# Designing a minibinder against the chaperone SecB

The surface covered on SecB, a protein-export chaperone from an unclassified Flavobacterium, takes in two strands, their neighbouring loops, one face of a helix and a short helical stretch near the chain's end. A 90-residue minibinder lays its first strand between the target strands and rests two helices against the helical face.

Target sequence: MLEAKRAEFKFVKFHIPRFNYNETRENQGELKMQFSPRGIYSPKEGKFELSISFTGFEKNKKRKPVISLDCVAEFIFTNKIGFEEIPDYFYTNSVAIVFPYLRSFISTVTLQANTGVIMLGVMNFMEITQPLKENTTVAESTI

Starting binder sequence: GVFEVKARRGLSAEMFVEILADLLAIAEIHGEDPARHRALVQSAFDTFLRRMGPKLNEADARLLQERKDEIDRYFEENGAEPLDVPIEAH

In silico complex, binder last:
């Protein structure tokens, strides 16, 4: 219980700085969606910045993406813990918290584009934990 | 690290209910601007019903009405107006 409160965090910001969508003639069937999470941690502020690059392709095609976007989310650790003190469950939970925002953005934009809804499928966030942790850097400001 | 996930494409009452669930979950997490969230949900409903309204069977209409009722309660609790969307079976 005390350790959970020590690593308490808040989700404080989300935005999508880049979004591209190009309707294809196929416009049905599954899309192959690729996903790349990255992190930057600033210990002095207790701030974790999660960045995710997202790209969707027609099945069996290696051409222009149907959809491509970046999103950025910010989390603040209440106790300003050190980088090595970030618990493993944060890496899983941060992506899981952001995923509904991505799914909702994509589905609502394509609904309004009137081209057929694109709906992200289910994924196992546990597989993301170690790769995200390994792809997280510490911001330079500790001197 | 690149990960893959599949995405579905189409439009159905069930898929739209998933959209509404996502929008409600996002609104609850943010909890900051119910009027803006209402406008987004209202616009999504208008677009869906324009295309699918004439095709709604009784089961789909009931499913949508149940979800609308839940969303209306959320907005009312947060000082916003209920949605202005008529849901009728075909």
């Amino acid at each position: 219980m005390l350790e959970a409160k020590r690593a308490e965090f808040k989700f404080v910001k989300f935005h999508i700085p880049r979004f591209n969508y190009n309707e294809t003639r196929e416009n049905q069937g599954e899309l192959k969606m690729q996903f790349s999470p990255r992190g930057i941690y600033s210990p002095k502020e207790g701030k974790f910045e999660l960045s995710i690059s997202f790209t969707g392709f027609e099945k069996n095609k290696k051409r222009k993406p149907v959809i491509s976007l970046d999103c950025v989310a910010e989390f603040i650790f209440t106790n300003k813990i050190g980088f090595e003190e970030i618990p493993d469950y944060f890496y899983t939970n941060s992506v899981a918290i952001v995923f509904p925002y991505l799914r909702s953005f994509i589905s609502t934009v394509t609904l309004q584009a009137n081209t057929g809804v694109i709906m992200l499928g289910v994924m196992n966030f546990m597989e993301i934990t170690q790769p995200l942790k390994e792809n997280t850097t510490v911001a330079e400001s500790t001197i | 690290g690149v990960f893959e996930v599949k995405a579905r494409r189409g439009l159905s009452a069930e898929m739209f209910v998933e959209i509404l669930a996502d929008l409600l979950a996002i609104a609850e997490i943010h909890g900051e601007d119910p009027a803006r969230h209402r406008a987004l949900v209202q616009s999504a409903f208008d677009t869906f019903l324009r295309r699918m309204g004439p095709k709604l069977n009784e089961a789909d209409a009931r499913l949508l009405q149940e979800r609308k009722d839940e969303i209306d309660r959320y907005f009312e609790e947060n000082g916003a107006e209920p949605l202005d969307v008529p849901i009728e079976a075909h």

All structures here are predicted, and each verdict on binding is calculated from them rather than measured. Every step makes its replacements in the running best, initially the starting binder, and is compared with it.

## Step 1: G10S/F16L

What happens when the binder's first strand ends in serine and its first helix trades a ring for leucine?

Result: The design comes out behind in the prediction and is set aside. S10 keeps the backbone hydrogen bond that glycine makes with target V117. Binder F16 rests against target L111, whereas L16 finds no lasting partner. That lost hydrophobic contact is a plausible cost, though serine may contribute.

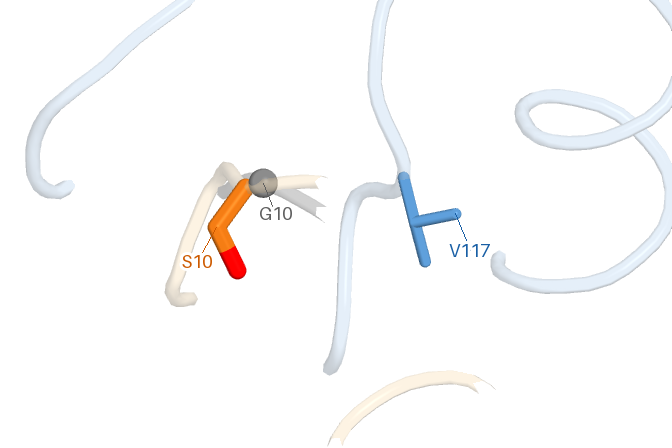
G10S beside target V117, with the old side chain in gray, the new one in orange and target residues in blue. Dashes in these pictures mark polar contacts in a single prediction; only those that persist from model to model count as bonds in the text.

## Step 2: F3P/A7F

How does the binder's strand respond to proline near its start and phenylalanine further along?

Result: The modelled interaction gets far weaker, so neither replacement stays. Binder F3 lies among target F35, P37, E127, I128 and P131 and forms a backbone hydrogen bond with F35. Proline, lacking both an aromatic ring and an amide hydrogen, retains only E127. Binder F7 adds side-chain contact with target L31, G56 and I118 to alanine's M33 and L120, without rescuing the pair.

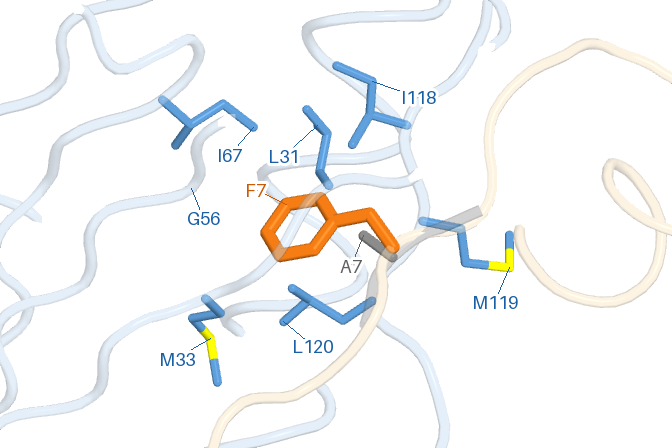
A7F among target L31, M33, G56, I118 and L120.

## Step 3: I19P/D22S

What do proline and serine do in the middle of the binder's first helix?

Result: This pair ranks far worse and is dropped. Binder I19 spans target S107, V117 and M119; P19 meets S104 and S107 instead, giving up both hydrophobic partners, and may also strain the helix. Binder S22 touches target Y101 but cannot replace the salt bridge from D22 to target R103.

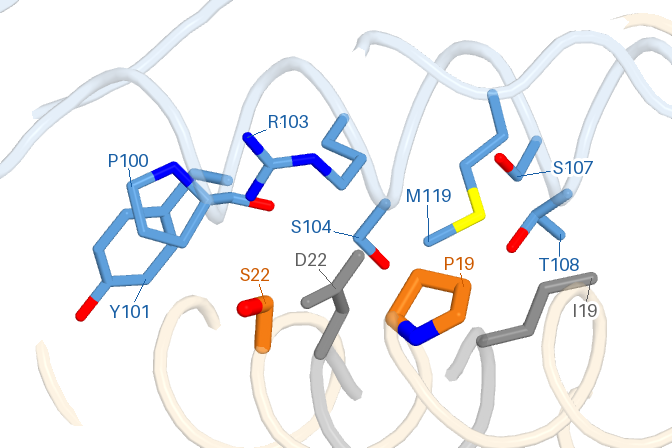
I19P/D22S near target Y101, R103, S104, S107 and M119.

## Step 4: R9S/I26E

How does the design fare with serine in its strand and glutamate late in its first helix?

Result: It comes out far behind in the prediction, and the running best stands. Binder R9 lies along target N27, Q28, L31 and I118, hydrogen-bonds to the backbone of Q28 and G29, and forms a salt bridge with E58. Serine offers only a bond to the N27 backbone. Binder E26 hydrogen-bonds to target S104 but loses isoleucine's contact with Y101. Either loss could matter.

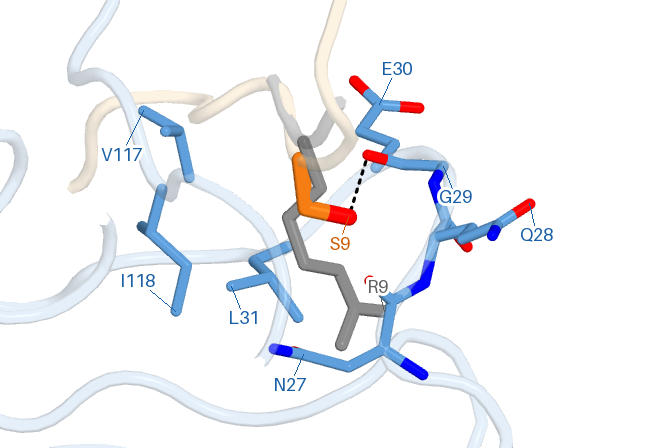
R9S beside target N27, Q28, G29, L31 and I118.

## Step 5: V5E/I26M

What follows from glutamate in mid-strand and methionine in the first helix?

Result: The modelled interaction gets weaker, and the pair is discarded. Binder E5 preserves the backbone bond to target M33, but exchanges valine's packing against M33 and G121 for F35 and brings its charge near target E127. Binder M26 keeps isoleucine's partners, target Y101 and S104, so repulsion between the glutamates seems the likelier explanation.

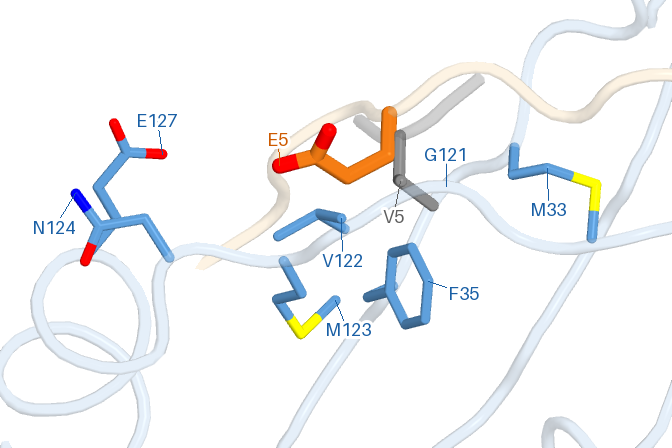
V5E with target M33, F35, G121 and E127.

## Step 6: T47A/R51Q

What is the effect of two smaller side chains on the binder's second helix?

Result: The design comes out ahead in the prediction and becomes the running best. Binder A47 still touches target L111 but gives up threonine's contact and hydrogen bond with Q112. Q51 stays against target N114 without arginine's hydrogen bond. Elsewhere, binder L11 reaches target L111, binder M15 reaches M119, and binder I26 gains a backbone bond to Y101. Smaller side chains may let the helices settle better, though neither replacement can be credited alone.

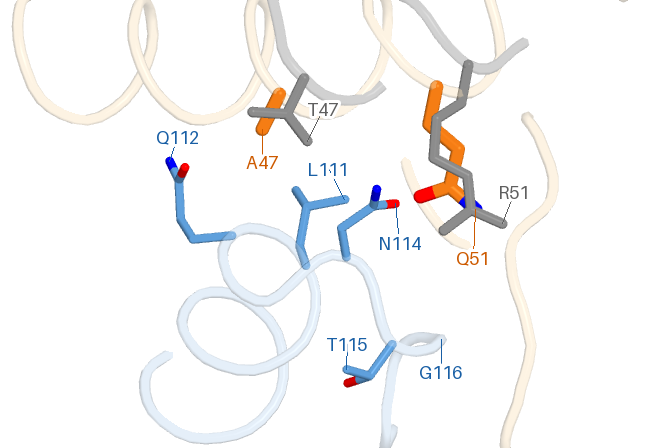
T47A/R51Q facing target L111, Q112 and N114.

## Step 7: I19L/I71L

Does swapping isoleucine for its isomer matter in the binder's first and third helices?

Result: The variant ranks worse and is not kept. Binder L19 touches target S104 and S107 but misses V117 and M119, and binder L11 and L23 lose their contacts with the target helix. Position 71 has no stable target contact in either form. This suggests that branching at 19 matters, although an effect of L71 on the fold remains possible.

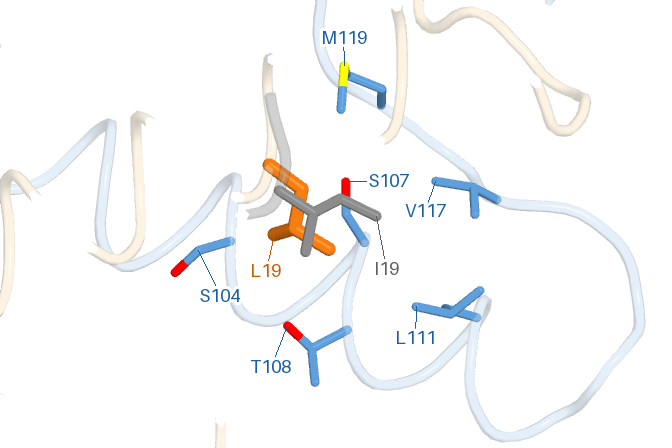
I19L with target S104, S107, V117 and M119.

## Step 8: I19T/A47T

What happens with threonine in both helices, which at 47 restores the starting residue?

Result: The modelled interaction gets much weaker, leaving the running best unchanged. Binder T19 is branched like isoleucine but shorter and polar, and keeps only target S107. T47 loses alanine's contact with target L111 and merely grazes N114. Binder L11 also leaves L111, so thinner hydrophobic packing is a reasonable explanation.

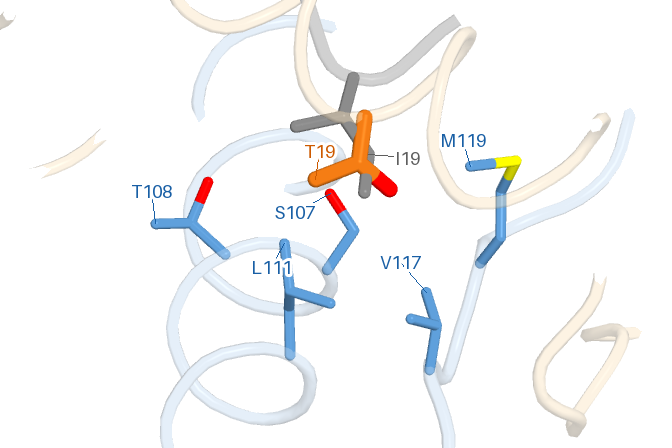
I19T near target S107, V117 and M119.

## Step 9: V5L/D22E

What does one extra carbon do at a hydrophobic strand position and an acidic helix position?

Result: The design ranks about the same, and the running best is retained. Binder L5 keeps target M33 and F35, trading G121 for L120 and M123. Binder E22 preserves the salt bridge to target R103 and adds contact with P100 and a bond to the S104 backbone. Both sites appear to tolerate extra length when their chemistry is preserved, unless the effects cancel.

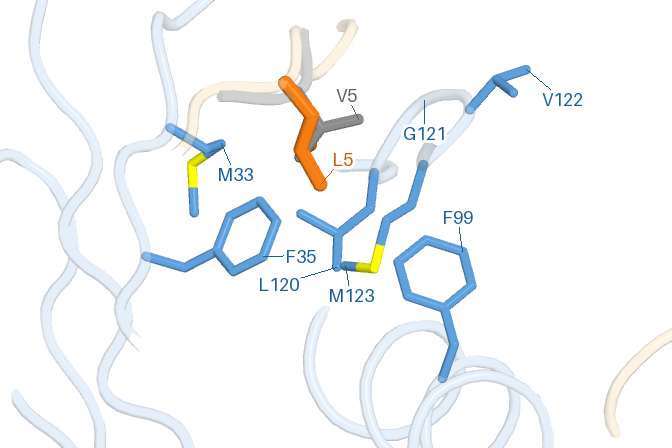
V5L among target M33, F35, L120 and M123.

## Step 10: F3W/I26W

How does tryptophan fare early in the strand and late in the first helix?

Result: This pair comes out behind in the prediction and is dropped. Binder W3 keeps most of phenylalanine's surroundings, exchanging target P37 for E127. W26 still meets target Y101 but loses isoleucine's backbone bond to it and the contact with P100. Binder L23 also leaves target T108, hinting that the bulky ring disturbs how the helix sits.

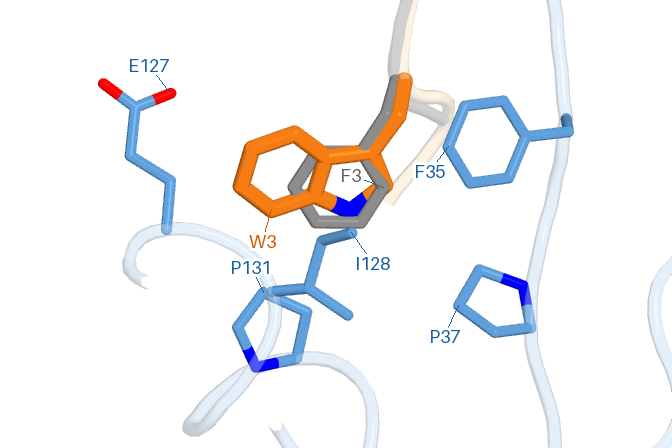
F3W with target F35, P37, E127, I128 and P131.

## Step 11: I19Y/S43Y

What comes of placing a tyrosine on each of the first two helices?

Result: The modelled interaction gets weaker, so both are discarded. Binder Y19 lies along target S107, T108 and L111 and hydrogen-bonds to T108, but abandons V117 and M119. Y43 touches target Q112 without the hydrogen bonds that serine makes. The new contacts seem a poor substitute for the old ones.

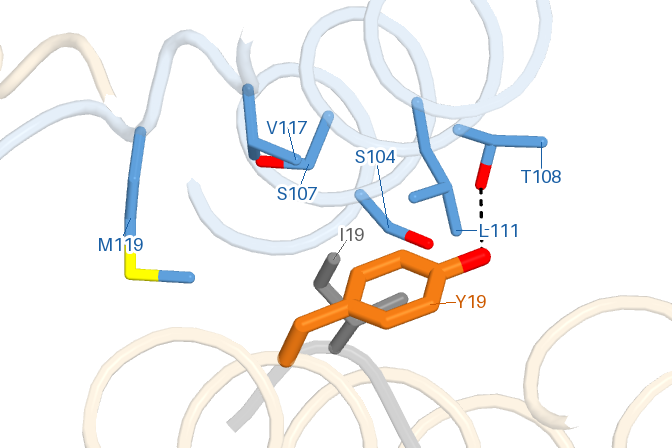
I19Y beside target S107, T108, L111, V117 and M119.

## Step 12: A7G/R9D

What happens when the binder's strand loses a methyl group and has a charge reversed?

Result: The design ranks far worse and is set aside. Binder G7 loses the backbone bond to target L31 and the packing against M33 and L120. D9 only brushes target V117, with arginine's loop bonds and E58 salt bridge gone. Even binder F3 loses its backbone bond to target F35, suggesting that flexible glycine, the reversed charge or both unsettle the whole strand.

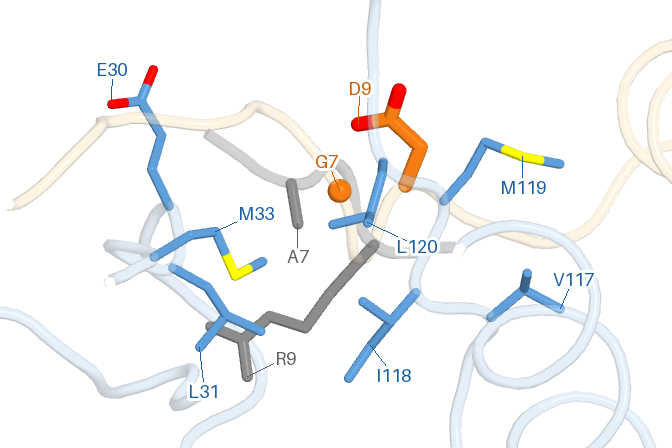
A7G/R9D near target L31, M33, V117, M119 and L120.

## Step 13: F16W/A25V

How does the first helix take two larger hydrophobic side chains?

Result: It gives a design that comes out far behind in the prediction, and neither replacement stays. Binder W16 touches target L111 just as phenylalanine does. V25 meets target P100, where alanine only skims Y101. These contacts do not explain so large a drop.

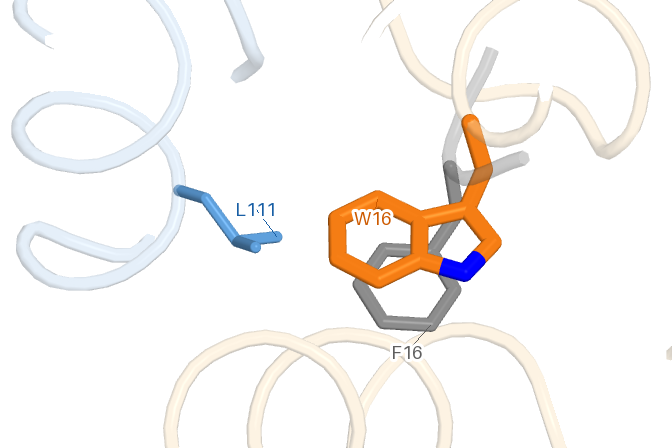
F16W beside target L111.

## Step 14: M15I/A44N

What follows from isoleucine early in the first helix and asparagine in the second?

Result: The modelled interaction gets stronger, making this the running best. Binder A44 scarcely reaches the target, while N44 lies against target T108 and L111 and hydrogen-bonds to Q112. Binder I15 keeps target V117 but gives up M119, and binder I19 gains L111. An amide plausibly suits this partly polar helix face, though I15 may share the credit.

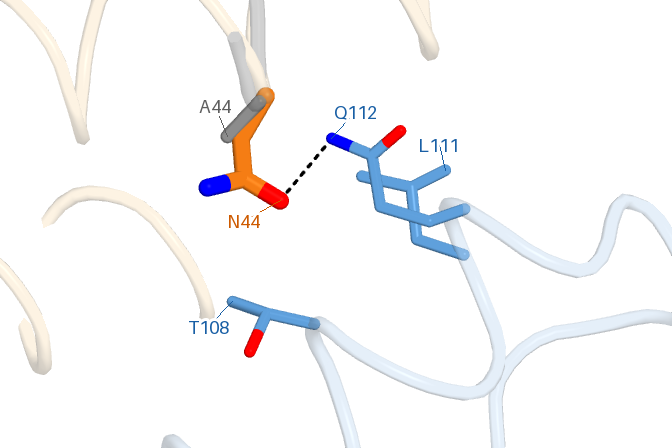
A44N facing target T108, L111 and Q112.

## Step 15: E18V/N44L

What if a polar residue in each of these helices turns hydrophobic?

Result: The variant ranks worse, so E18 and N44 remain. Binder V18 makes firmer contact with target M119 than glutamate does. L44 touches target T108, L111 and Q112 but cannot supply asparagine's hydrogen bond, and binder S43 loses its backbone bond to Q112. Polar pairing with Q112 may therefore matter, although valine could also sit poorly in a helix.

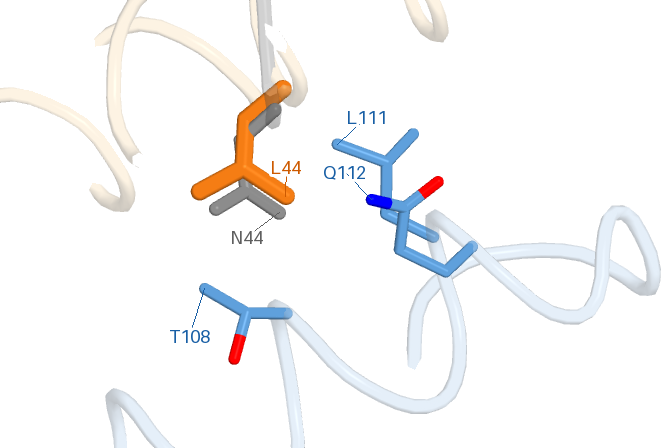
N44L with target T108, L111 and Q112.

## Step 16: D22T/Q51G

How does the binder fare with threonine in its first helix and glycine in its second?

Result: It comes out behind in the prediction, and the pair is dropped. Binder T22 touches target P100, Y101 and S104 but has no charge to pair with R103. G51 loses glutamine's contact with target N114 and its bond to the L111 backbone. Each helix gives up a polar link, and either could account for the decline.

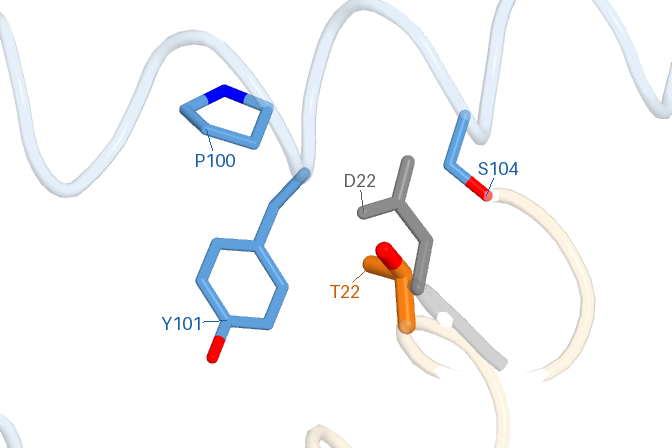
D22T near target P100, Y101 and S104, with the old binder laid onto the new pose.

## Step 17: G1H/V2T

What do polar residues do in the loop at the binder's N-terminus?

Result: The modelled interaction is essentially unchanged, and the running best stands. Binder H1 meets target P131, where glycine hardly engages the surface. T2 keeps valine's contact with target Q34 and adds a hydrogen bond to S36, while binder E4 loses its packing against Q34. Extra contacts at this end seem to bring little.

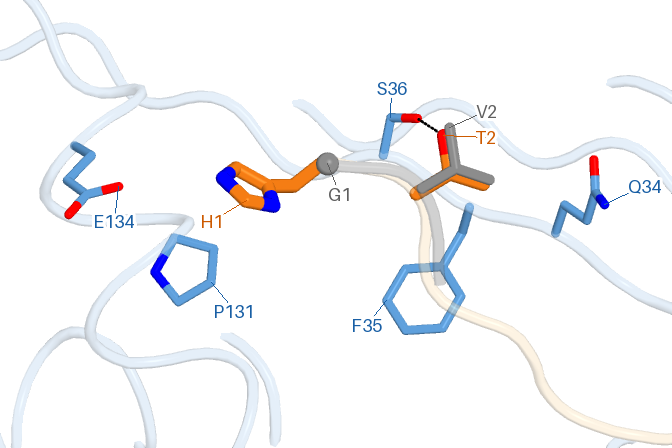
G1H/V2T beside target Q34, S36 and P131.

## Step 18: R9I/I19L

What happens with isoleucine near the strand's end and leucine in the first helix?

Result: The design ranks worse and is not kept. Binder I9 lies against target N27, Q28, G29, G116 and I118 and forms a backbone bond with G29, but lacks the E58 salt bridge. L19 again settles by target S104 and S107, losing L111 and V117. Binder K6 also loses its salt bridge to target E30. Since I19L also features in step 7's decline, the cost of R9I is uncertain.

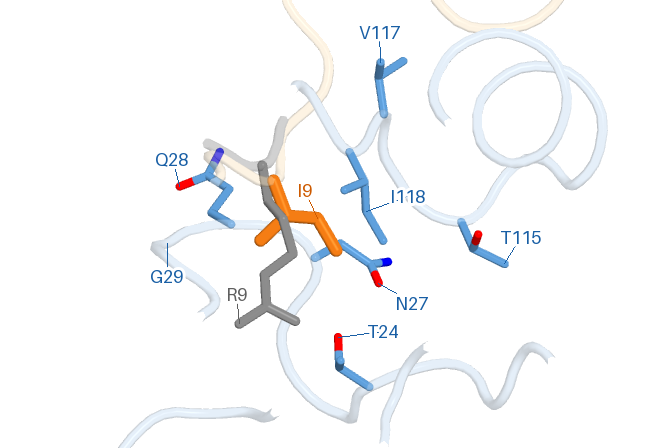
R9I with target N27, Q28, G29 and I118.

## The final design

The overall best is the design from step 14, carrying M15I/A44N/T47A/R51Q. It ranks better than the starting binder, and its interface is predicted with confidence.

Final binder sequence: GVFEVKARRGLSAEIFVEILADLLAIAEIHGEDPARHRALVQSNFDAFLRQMGPKLNEADARLLQERKDEIDRYFEENGAEPLDVPIEAH

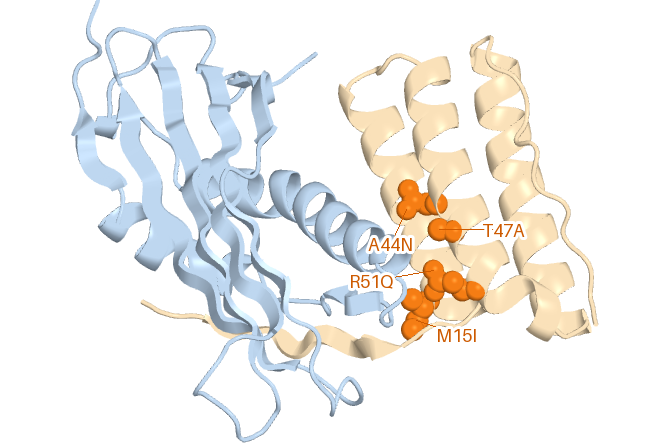
The whole final complex, with the target in pale blue, the binder in pale orange and side chains that differ from the start as orange spheres.

## What this target wants from a binder

Because replacements come in pairs, preferences at single positions are inferences. The predictions favor a binder strand whose backbone pairs with target L31, M33 and F35 on one side and V117, M119 and G121 on the other. Along it, they favor phenylalanine at 3, valine or leucine at 5, alanine at 7, and arginine at 9 to reach target E58 and the nearby loop.

In the binder's first helix, they favor F16 against target L111, an acidic residue at 22 for target R103, and I26 beside target Y101. Isoleucine is preferred at 19, where every alternative tried loses target V117 and belongs to a design that ranks worse. Isoleucine at 15 accompanies a predicted gain. In the second helix, the favored combination is S43 and N44 hydrogen-bonding to target Q112, a small A47, and Q51 beside target N114.

The predictions argue against proline at binder 3 or 19, glycine at 7 or 51, a negative charge at 5, 9 or 26, and large aromatic replacements at the sites tried. Added contacts alone do not reliably strengthen the modelled interaction, so the predictions favor keeping the strand pairing, the salt bridges and the close fit around target L111 and V117.